# Substitutions in a nanobody designed against Wzb

The target is Wzb, the low molecular weight protein-tyrosine-phosphatase of Escherichia coli O157:H7.

Target sequence: MFNNILVVCVGNICRSPTAERLLQRYHPELKVESAGLGALVGKGADPTAISVAAEHQLSLEGHCARQISRRLCRNYDLILTMEKRHIERLCEMAPEMRGKVMLFGHWDNECEIPDPYRKSRETFAAVYTLLERSARQWAQALNAEQV

Starting nanobody, numbered sequentially along the chain: QVQLVESGGGLVQPGGSLRLSCVASGFAFGSDALILMGWFRQAPGKEREGLSRIKLVAPEGTSYSDSVKGRFTISRDNAKNTVYLQMNSLKPEDTAVYYCARIDLTKSIRWEVDYWGQGTQVTVSS

The predicted pose of the binder on its target:
Amino acid sequence: MFNNILVVCVGNICRSPTAERLLQRYHPELKVESAGLGALVGKGADPTAISVAAEHQLSLEGHCARQISRRLCRNYDLILTMEKRHIERLCEMAPEMRGKVMLFGHWDNECEIPDPYRKSRETFAAVYTLLERSARQWAQALNAEQV
Amino acid sequence: QVQLVESGGGLVQPGGSLRLSCVASGFAFGSDALILMGWFRQAPGKEREGLSRIKLVAPEGTSYSDSVKGRFTISRDNAKNTVYLQMNSLKPEDTAVYYCARIDLTKSIRWEVDYWGQGTQVTVSS
């Protein structure tokens, strides 16, 4: 039932590409994609994000940043954002989407996942840990859909 | 306060068909993509089992248990605040009380039912 998932951050190079691939890893049957509220369109994932993910055998290769739009959102069953303010920005663009927009950290006490862009490798590693924990919880929640 | 009222149960011969309806009140279909409707059943001496679930908002989405897949069809009419279960090729094993259910995906990682109907009896017997 919930098959098409969109993960959203701002730039679509650090948080959402990693979250996309993690959720896809833990729930292979989903179609997980990502986009940005202010995307660096056409860019691959951030080099530090790639390096940190590689330490966990997670590839971010082939990622291409893209801009979120109202039309794009209509094709997804669920939209997962990093911060509460991202929900507000998305709902300003597409108010009808509010009912299917949640935090990626919803199951982790509604944890917001901070932007590691242009910060230390240690910050990227900490963000990876938050993303991985939330991805496992979402995979569990969406896998419980089976009757 | 949410209420779910099933109807359309009864006695039917093996191979026959029935259509169940569930009228909801206390909330509007289609107002939240993370609210689903579903059908469950409980046969005598058995635990209640999930049969089917339906999304109330686009994109369309349904799921079925293996025991009913291909025989049962869930559908909805949001204007009537109603969900349906079309049951075809009925078997004696389908004899049970059938329950309408609401599922709120924001509240439980396990997709638990938050409201149940009172149930409608379906008896498949020659």

All structures and outcomes here come from a predictive model, not from measurement.

## Lys55→Arg/Ile109→Leu

If Lys55→Arg/Ile109→Leu were made in the nanobody, would you expect a stronger or weaker binder?

Result: Much stronger, by prediction. This mutant becomes the reference, the design on which further substitutions are made and against which they are judged.

In CDR2, Lys55 forms a salt bridge with target Asp77. Arginine instead lies against Asp77 and hydrogen-bonds to its backbone, while keeping contact with target Met1. In CDR3, Leu109 retains isoleucine's contacts with target Trp107, Gln137 and Gln140, though not Ala141. Binder Val57 also meets target Lys100. Because the substitutions arrive together, neither can take the credit alone.

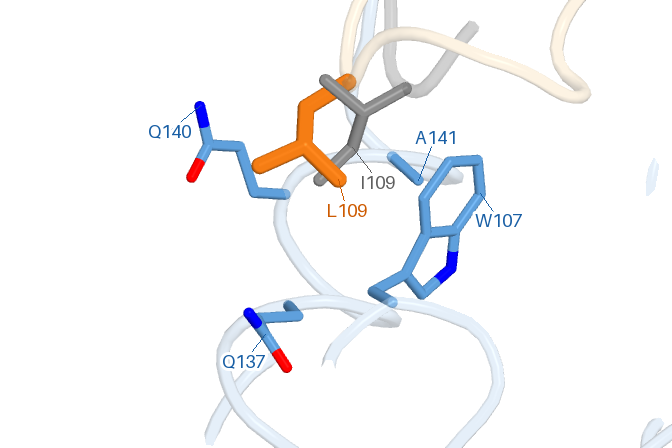
Ile109→Leu beside target Trp107, Gln137, Gln140 and Ala141, with the old side chain gray, the new one orange and target residues blue. Only one of the repeated predictions is pictured each time, with dashes for its possible hydrogen bonds; the description keeps to bonds found in a majority of the models.

## Asp32→Ser

Is Asp32→Ser likely to make the binder stickier toward the target?

Result: Yes, it is predicted to be stickier, and this mutant becomes the reference.

Asp32 in CDR1 only grazes target Gly99 and Met102, and serine grazes just Gly99. Binder Leu34 loses contact with target Leu78. These contacts do not explain the gain, though removing a charge beside a nonpolar patch might help.

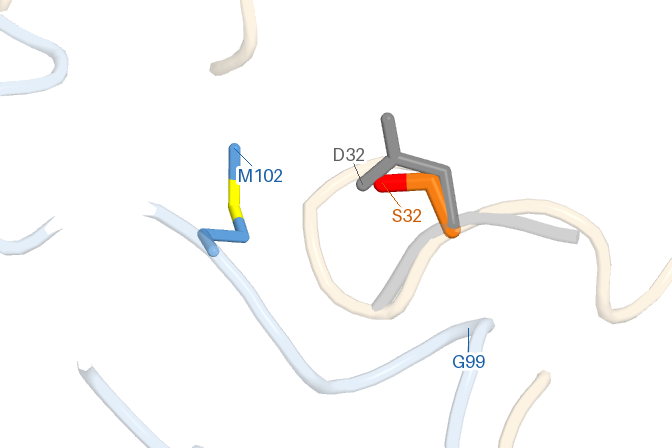
Asp32→Ser with target Gly99 and Met102.

## Pro59→Tyr

Would Pro59→Tyr be considered an affinity-maturing change?

Result: No, it sharply erodes predicted affinity. The reference keeps proline.

Pro59 in CDR2 rests against target Tyr76 and Asp77. Tyrosine trades both for target Arg74, touching it and hydrogen-bonding to its backbone. Meanwhile, binder Trp111 loses its contact with target Phe2 and its hydrogen bond to target Ala141. The compact proline probably suits this site better than a long aromatic side chain.

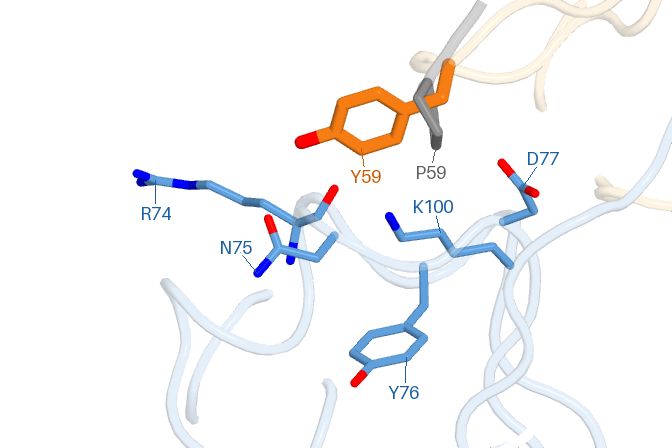
Pro59→Tyr with target Arg74, Tyr76 and Asp77.

## Ser31→Thr

Is Ser31→Thr harmful or helpful to the complex with the target?

Result: Neither; it is roughly neutral in the model, and the reference keeps serine.

Both residues merely brush target Gly99 from CDR1. Threonine's extra methyl group apparently finds nothing to lean on or collide with.

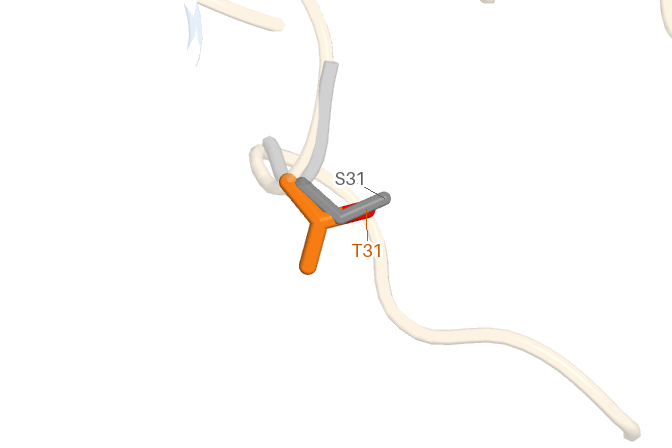
Ser31→Thr, with no target residue close enough to draw.

## Ala33→Leu

What does Ala33→Leu do to affinity for the target?

Result: It greatly reduces predicted affinity, so alanine stays.

Ala33 in CDR1 sits against target Lys100 and shares a backbone-to-backbone hydrogen bond with target Gly99. With leucine, the model cannot place the binder reliably, so there are no new contacts to interpret. A plausible inference is that such a close approach between backbones leaves little room for a larger side chain.

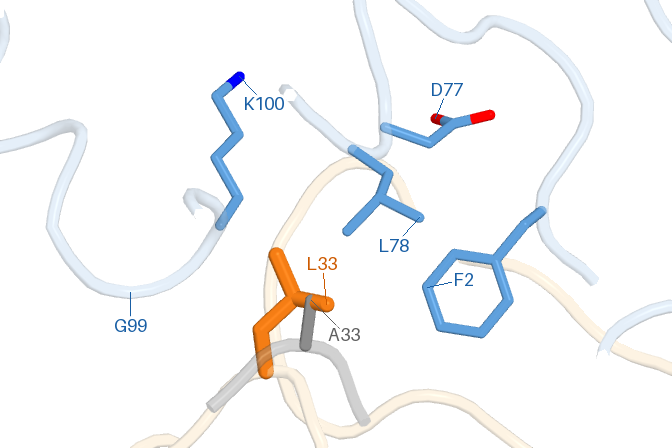
Ala33→Leu with target Leu78, Gly99 and Lys100.

## Arg55→Lys/Thr62→Met

What's the binding verdict on Arg55→Lys/Thr62→Met?

Result: Indifferent, with no real change in predicted binding. Neither substitution is carried forward.

Lysine replaces arginine's hydrogen bond to the backbone of target Asp77 with a salt bridge, keeps touching target Met1 and Asp77, and adds target Phe2. Binder position 62, also in CDR2, only skims Met1 either way. Both long, positive side chains seem workable at 55, which cautions against crediting arginine alone for the earlier gain.

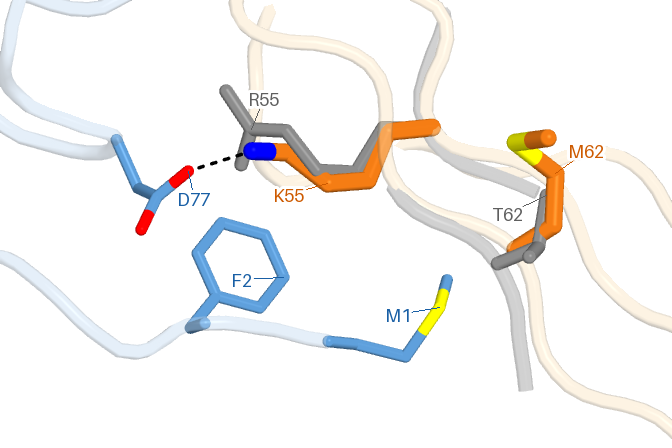
Arg55→Lys/Thr62→Met with target Met1, Phe2 and Asp77.

## Arg53→Thr/Leu109→Tyr

If Arg53→Thr/Leu109→Tyr were made, would you call the mutant a stronger or weaker binder?

Result: Weaker, as modelled. The reference stands.

Arg53 in CDR2 reaches Gln146 and Val147 in the target's tail, whereas the shorter threonine reaches only Val147. Tyr109 keeps leucine's contacts with target Trp107, Gln140 and Ala141 and adds Gln137. Elsewhere, hydrogen bonds are rearranged and binder Leu36 leaves target Met1. Either substitution, or both, could be responsible.

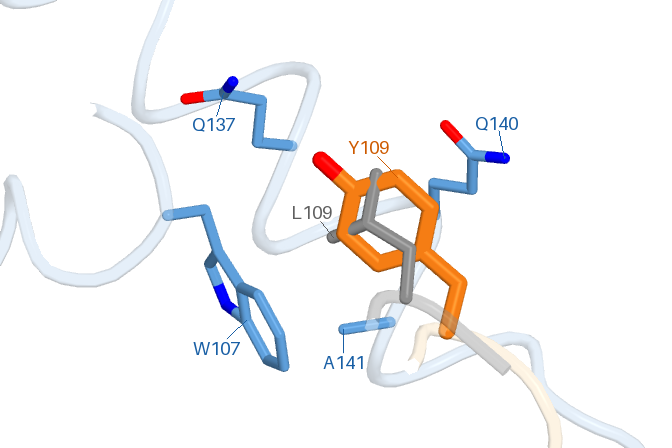
Leu109→Tyr with target Trp107, Gln137, Gln140 and Ala141.

## Trp111→Val

Is Trp111→Val likely to make the binder stickier?

Result: No, it is predicted to be less sticky, and tryptophan stays.

Trp111 in CDR3 touches target Phe2 and Ala144 and hydrogen-bonds to the backbone of target Ala141. Valine touches only target Ala144 and Glu145. New hydrogen bonds from binder Arg53 and Ala58 do not make up the difference, suggesting that the large ring's reach to Phe2 matters.

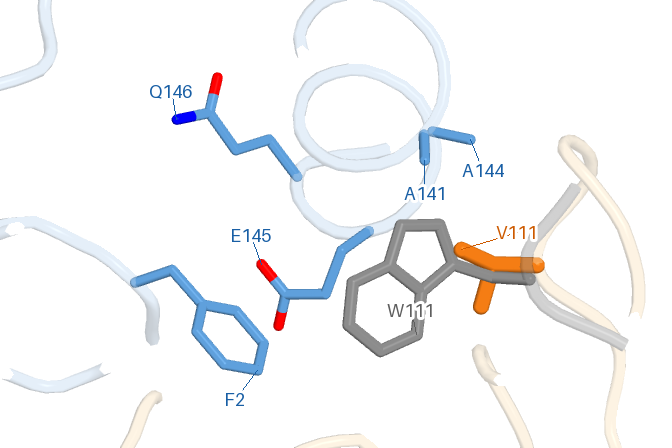
Trp111→Val with target Phe2, Ala141, Ala144 and Glu145.

## Ala33→Pro

Would Ala33→Pro count as an affinity-maturing change?

Result: No, computed affinity falls steeply. The reference keeps alanine.

Proline preserves the contact with target Lys100 and adds target Leu78 and Met102, but the backbone hydrogen bond with target Gly99 disappears. Proline has no amide hydrogen to donate and restricts the backbone's shape. Together with the leucine mutant, this suggests that the site suits a small residue with an ordinary backbone.

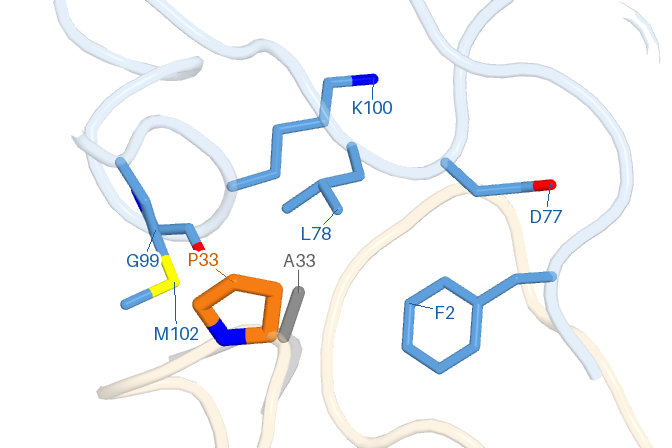
Ala33→Pro with target Leu78, Gly99, Lys100 and Met102.

## Val57→Gln

Is Val57→Gln harmful or helpful to the complex?

Result: Harmful, according to the prediction, so valine stays.

Val57 in CDR2 nestles against target Lys100, while glutamine makes only glancing contact with that residue and target Gly99. Binder Pro59 also loses target Tyr76. Much of a lysine side chain is hydrocarbon, which may make compact, nonpolar valine a better neighbor than flexible, polar glutamine.

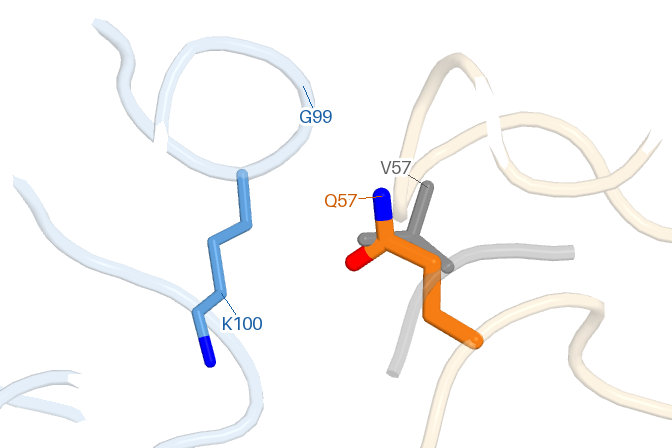
Val57→Gln with target Gly99 and Lys100.

## Asp104→Thr

Please excuse the basic question, but what does Asp104→Thr do to affinity?

Result: It raises predicted affinity, and this mutant becomes the reference.

Neither residue at this CDR3 position keeps a consistent contact with the target. Elsewhere, binder Leu34 exchanges target Phe2 for His106 and Trp107, and the backbone of binder Ala58 gains a hydrogen bond to target Lys100. Binder Thr106 and Trp111 lose their hydrogen bonds to target His106 and Ala141, respectively. The benefit is presumably indirect, perhaps through loop shape or charge, but the contacts do not settle it.

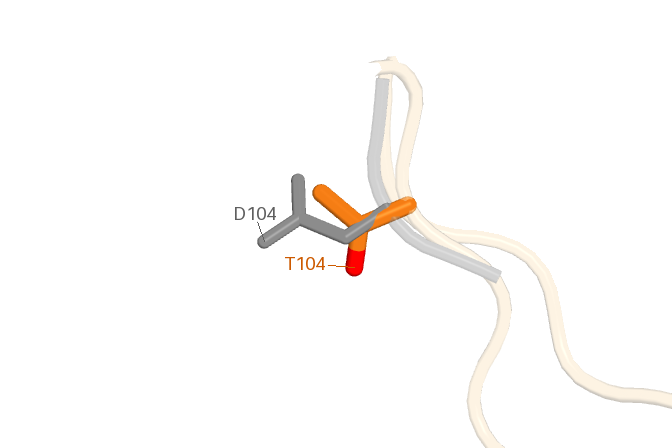
Asp104→Thr, with no target residue near enough to show.

## Arg55→His

What's the binding verdict on Arg55→His?

Result: Unfavorable, with far weaker predicted binding. The reference keeps arginine.

Arg55 lies against target Met1 and Asp77 and hydrogen-bonds to the latter's backbone. The histidine mutant yields no trustworthy bound arrangement. Histidine is shorter than arginine or lysine and mostly uncharged at neutral pH, so it may lack the reach or charge that suits this acidic spot.

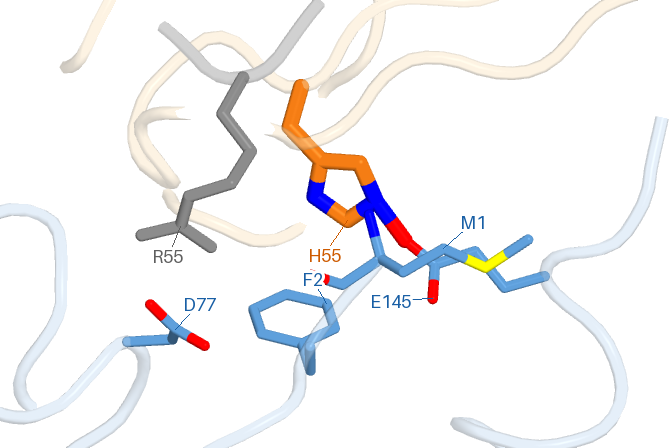
Arg55→His with target Met1, Phe2, Asp77 and Glu145.

## Leu109→Lys

If Leu109→Lys were made, would you expect a stronger or weaker binder?

Result: Neither; predicted binding is comparable to before, and leucine stays.

Lysine meets target Trp107, Gln137, Gln140 and Ala141, just as leucine does. Its hydrocarbon stem can probably stand in for leucine while its charged tip remains in water.

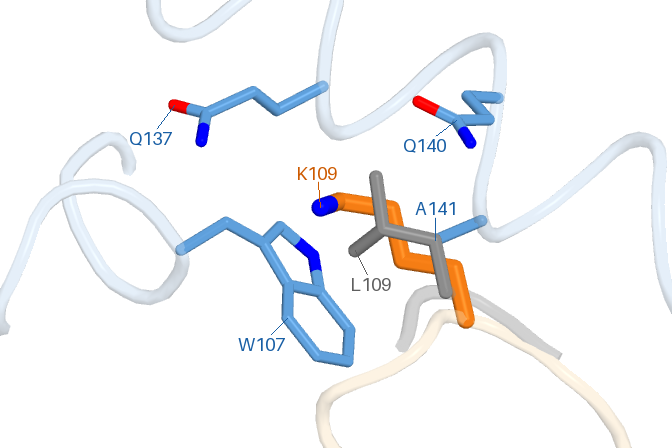
Leu109→Lys with target Trp107, Gln137, Gln140 and Ala141.

## Thr106→Ile

Is Thr106→Ile likely to make the binder stickier toward the target?

Result: No, predicted stickiness is about the same. The reference keeps threonine.

Either residue at this CDR3 position only skirts target Trp107, so the more hydrophobic side chain seems to have little to cover. Contacts appear elsewhere, including a salt bridge from binder Arg53 to target Glu145, without a clear benefit.

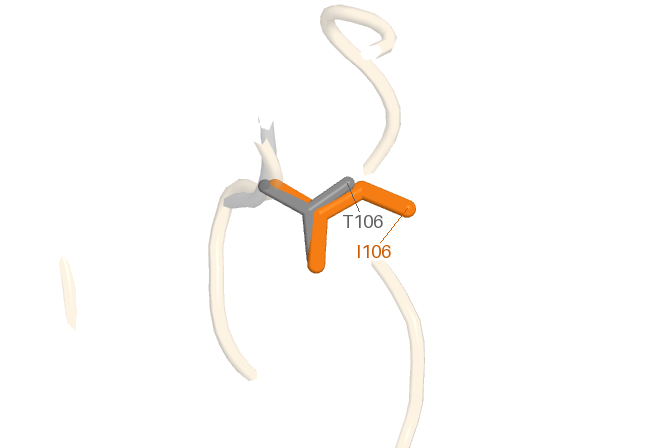
Thr106→Ile, with no target residue within drawing range.

## Trp111→Val in the Thr104 background

Would Trp111→Val mature affinity now that the reference carries Thr104?

Result: No, it erodes modelled affinity here too, and tryptophan stays.

In this reference, Trp111 rests on target Phe2 without the hydrogen bond to target Ala141. Valine gives up Phe2 for target Ala144 and Glu145, including a backbone hydrogen bond with Ala144. Binder Val57 and Ala58 also lose their hold on target Lys100. Position 111 leaves Phe2 in both valine mutants, supporting the inference that this aromatic contact is valuable.

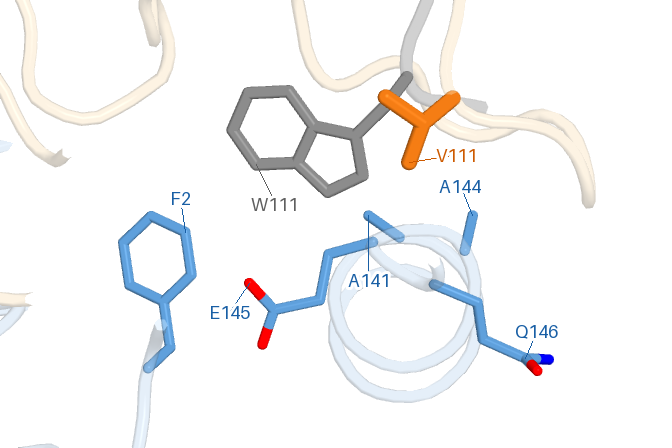
Trp111→Val with target Phe2, Ala144, Glu145 and Gln146.

## Ser32→His

Is Ser32→His harmful or helpful to the complex?

Result: Neither; the prediction is roughly neutral, and serine stays.

Serine scarcely reaches target Gly99, whereas histidine settles against target Met102. Binder Leu34 gains target Phe2 and Leu78 but loses His106. Since serine and histidine fare alike, the earlier gain here may owe more to removing aspartate than to serine's small size.

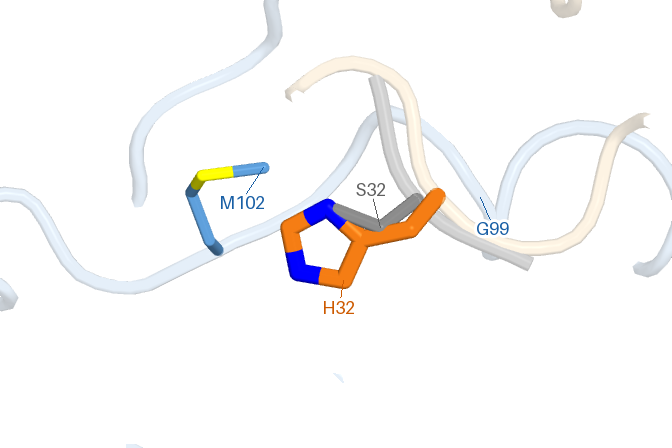
Ser32→His with target Gly99 and Met102.

## Leu109→Gly

What does Leu109→Gly do to affinity for the target?

Result: It reduces predicted affinity. The reference keeps leucine.

Leucine covers target Trp107, Gln137, Gln140 and Ala141. Glycine, lacking a side chain, makes only faint contact with target Gln140, Ala141 and Ala144. Binder Arg55 also lets go of target Asp77. Because lysine is tolerated, the likely need at 109 is enough side chain to cover this patch.

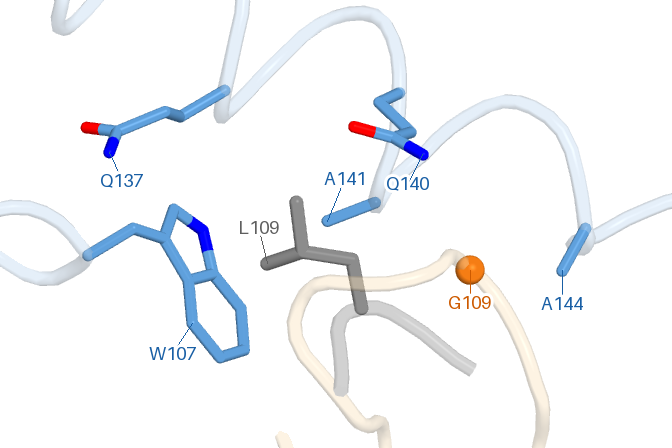
Leu109→Gly with target Trp107, Gln137, Gln140, Ala141 and Ala144.

## The resulting design

The best design overall carries Asp32→Ser/Lys55→Arg/Asp104→Thr/Ile109→Leu. It is predicted to bind far better than the starting nanobody, and its interface is modelled with confidence.

Final sequence: QVQLVESGGGLVQPGGSLRLSCVASGFAFGSSALILMGWFRQAPGKEREGLSRIRLVAPEGTSYSDSVKGRFTISRDNAKNTVYLQMNSLKPEDTAVYYCARITLTKSLRWEVDYWGQGTQVTVSS

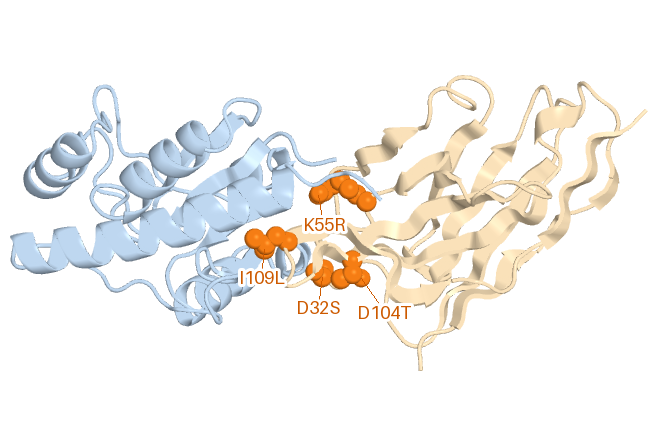
The whole final complex, with the target pale blue, the binder pale orange and side chains that differ from the start as orange spheres.

## What Wzb wants from a binder

In CDR1, the predictions favor a small alanine at 33, its backbone free to pair with target Gly99. Beside it, binder Leu34 contacts target Met102, His106, Trp107 and Trp138, although no mutant tests its importance.

In CDR2, they favor a long, positive side chain at 55 beside target Met1 and Asp77, a compact nonpolar one at 57 against target Lys100, and proline at 59 against target Tyr76 and Asp77.

In CDR3, they favor tryptophan at 111 against target Phe2, and a side chain with substantial hydrocarbon at 109, such as leucine or lysine, across target Trp107 and the neighboring helix.

At the margins, binder positions 31 and 106 tolerate the substitutions tried, while 32 and 104 fare better with their aspartates replaced. The predictions argue against leucine or proline at 33, histidine at 55, glutamine at 57, tyrosine at 59, glycine at 109 and valine at 111, even where the substitution brings new contacts.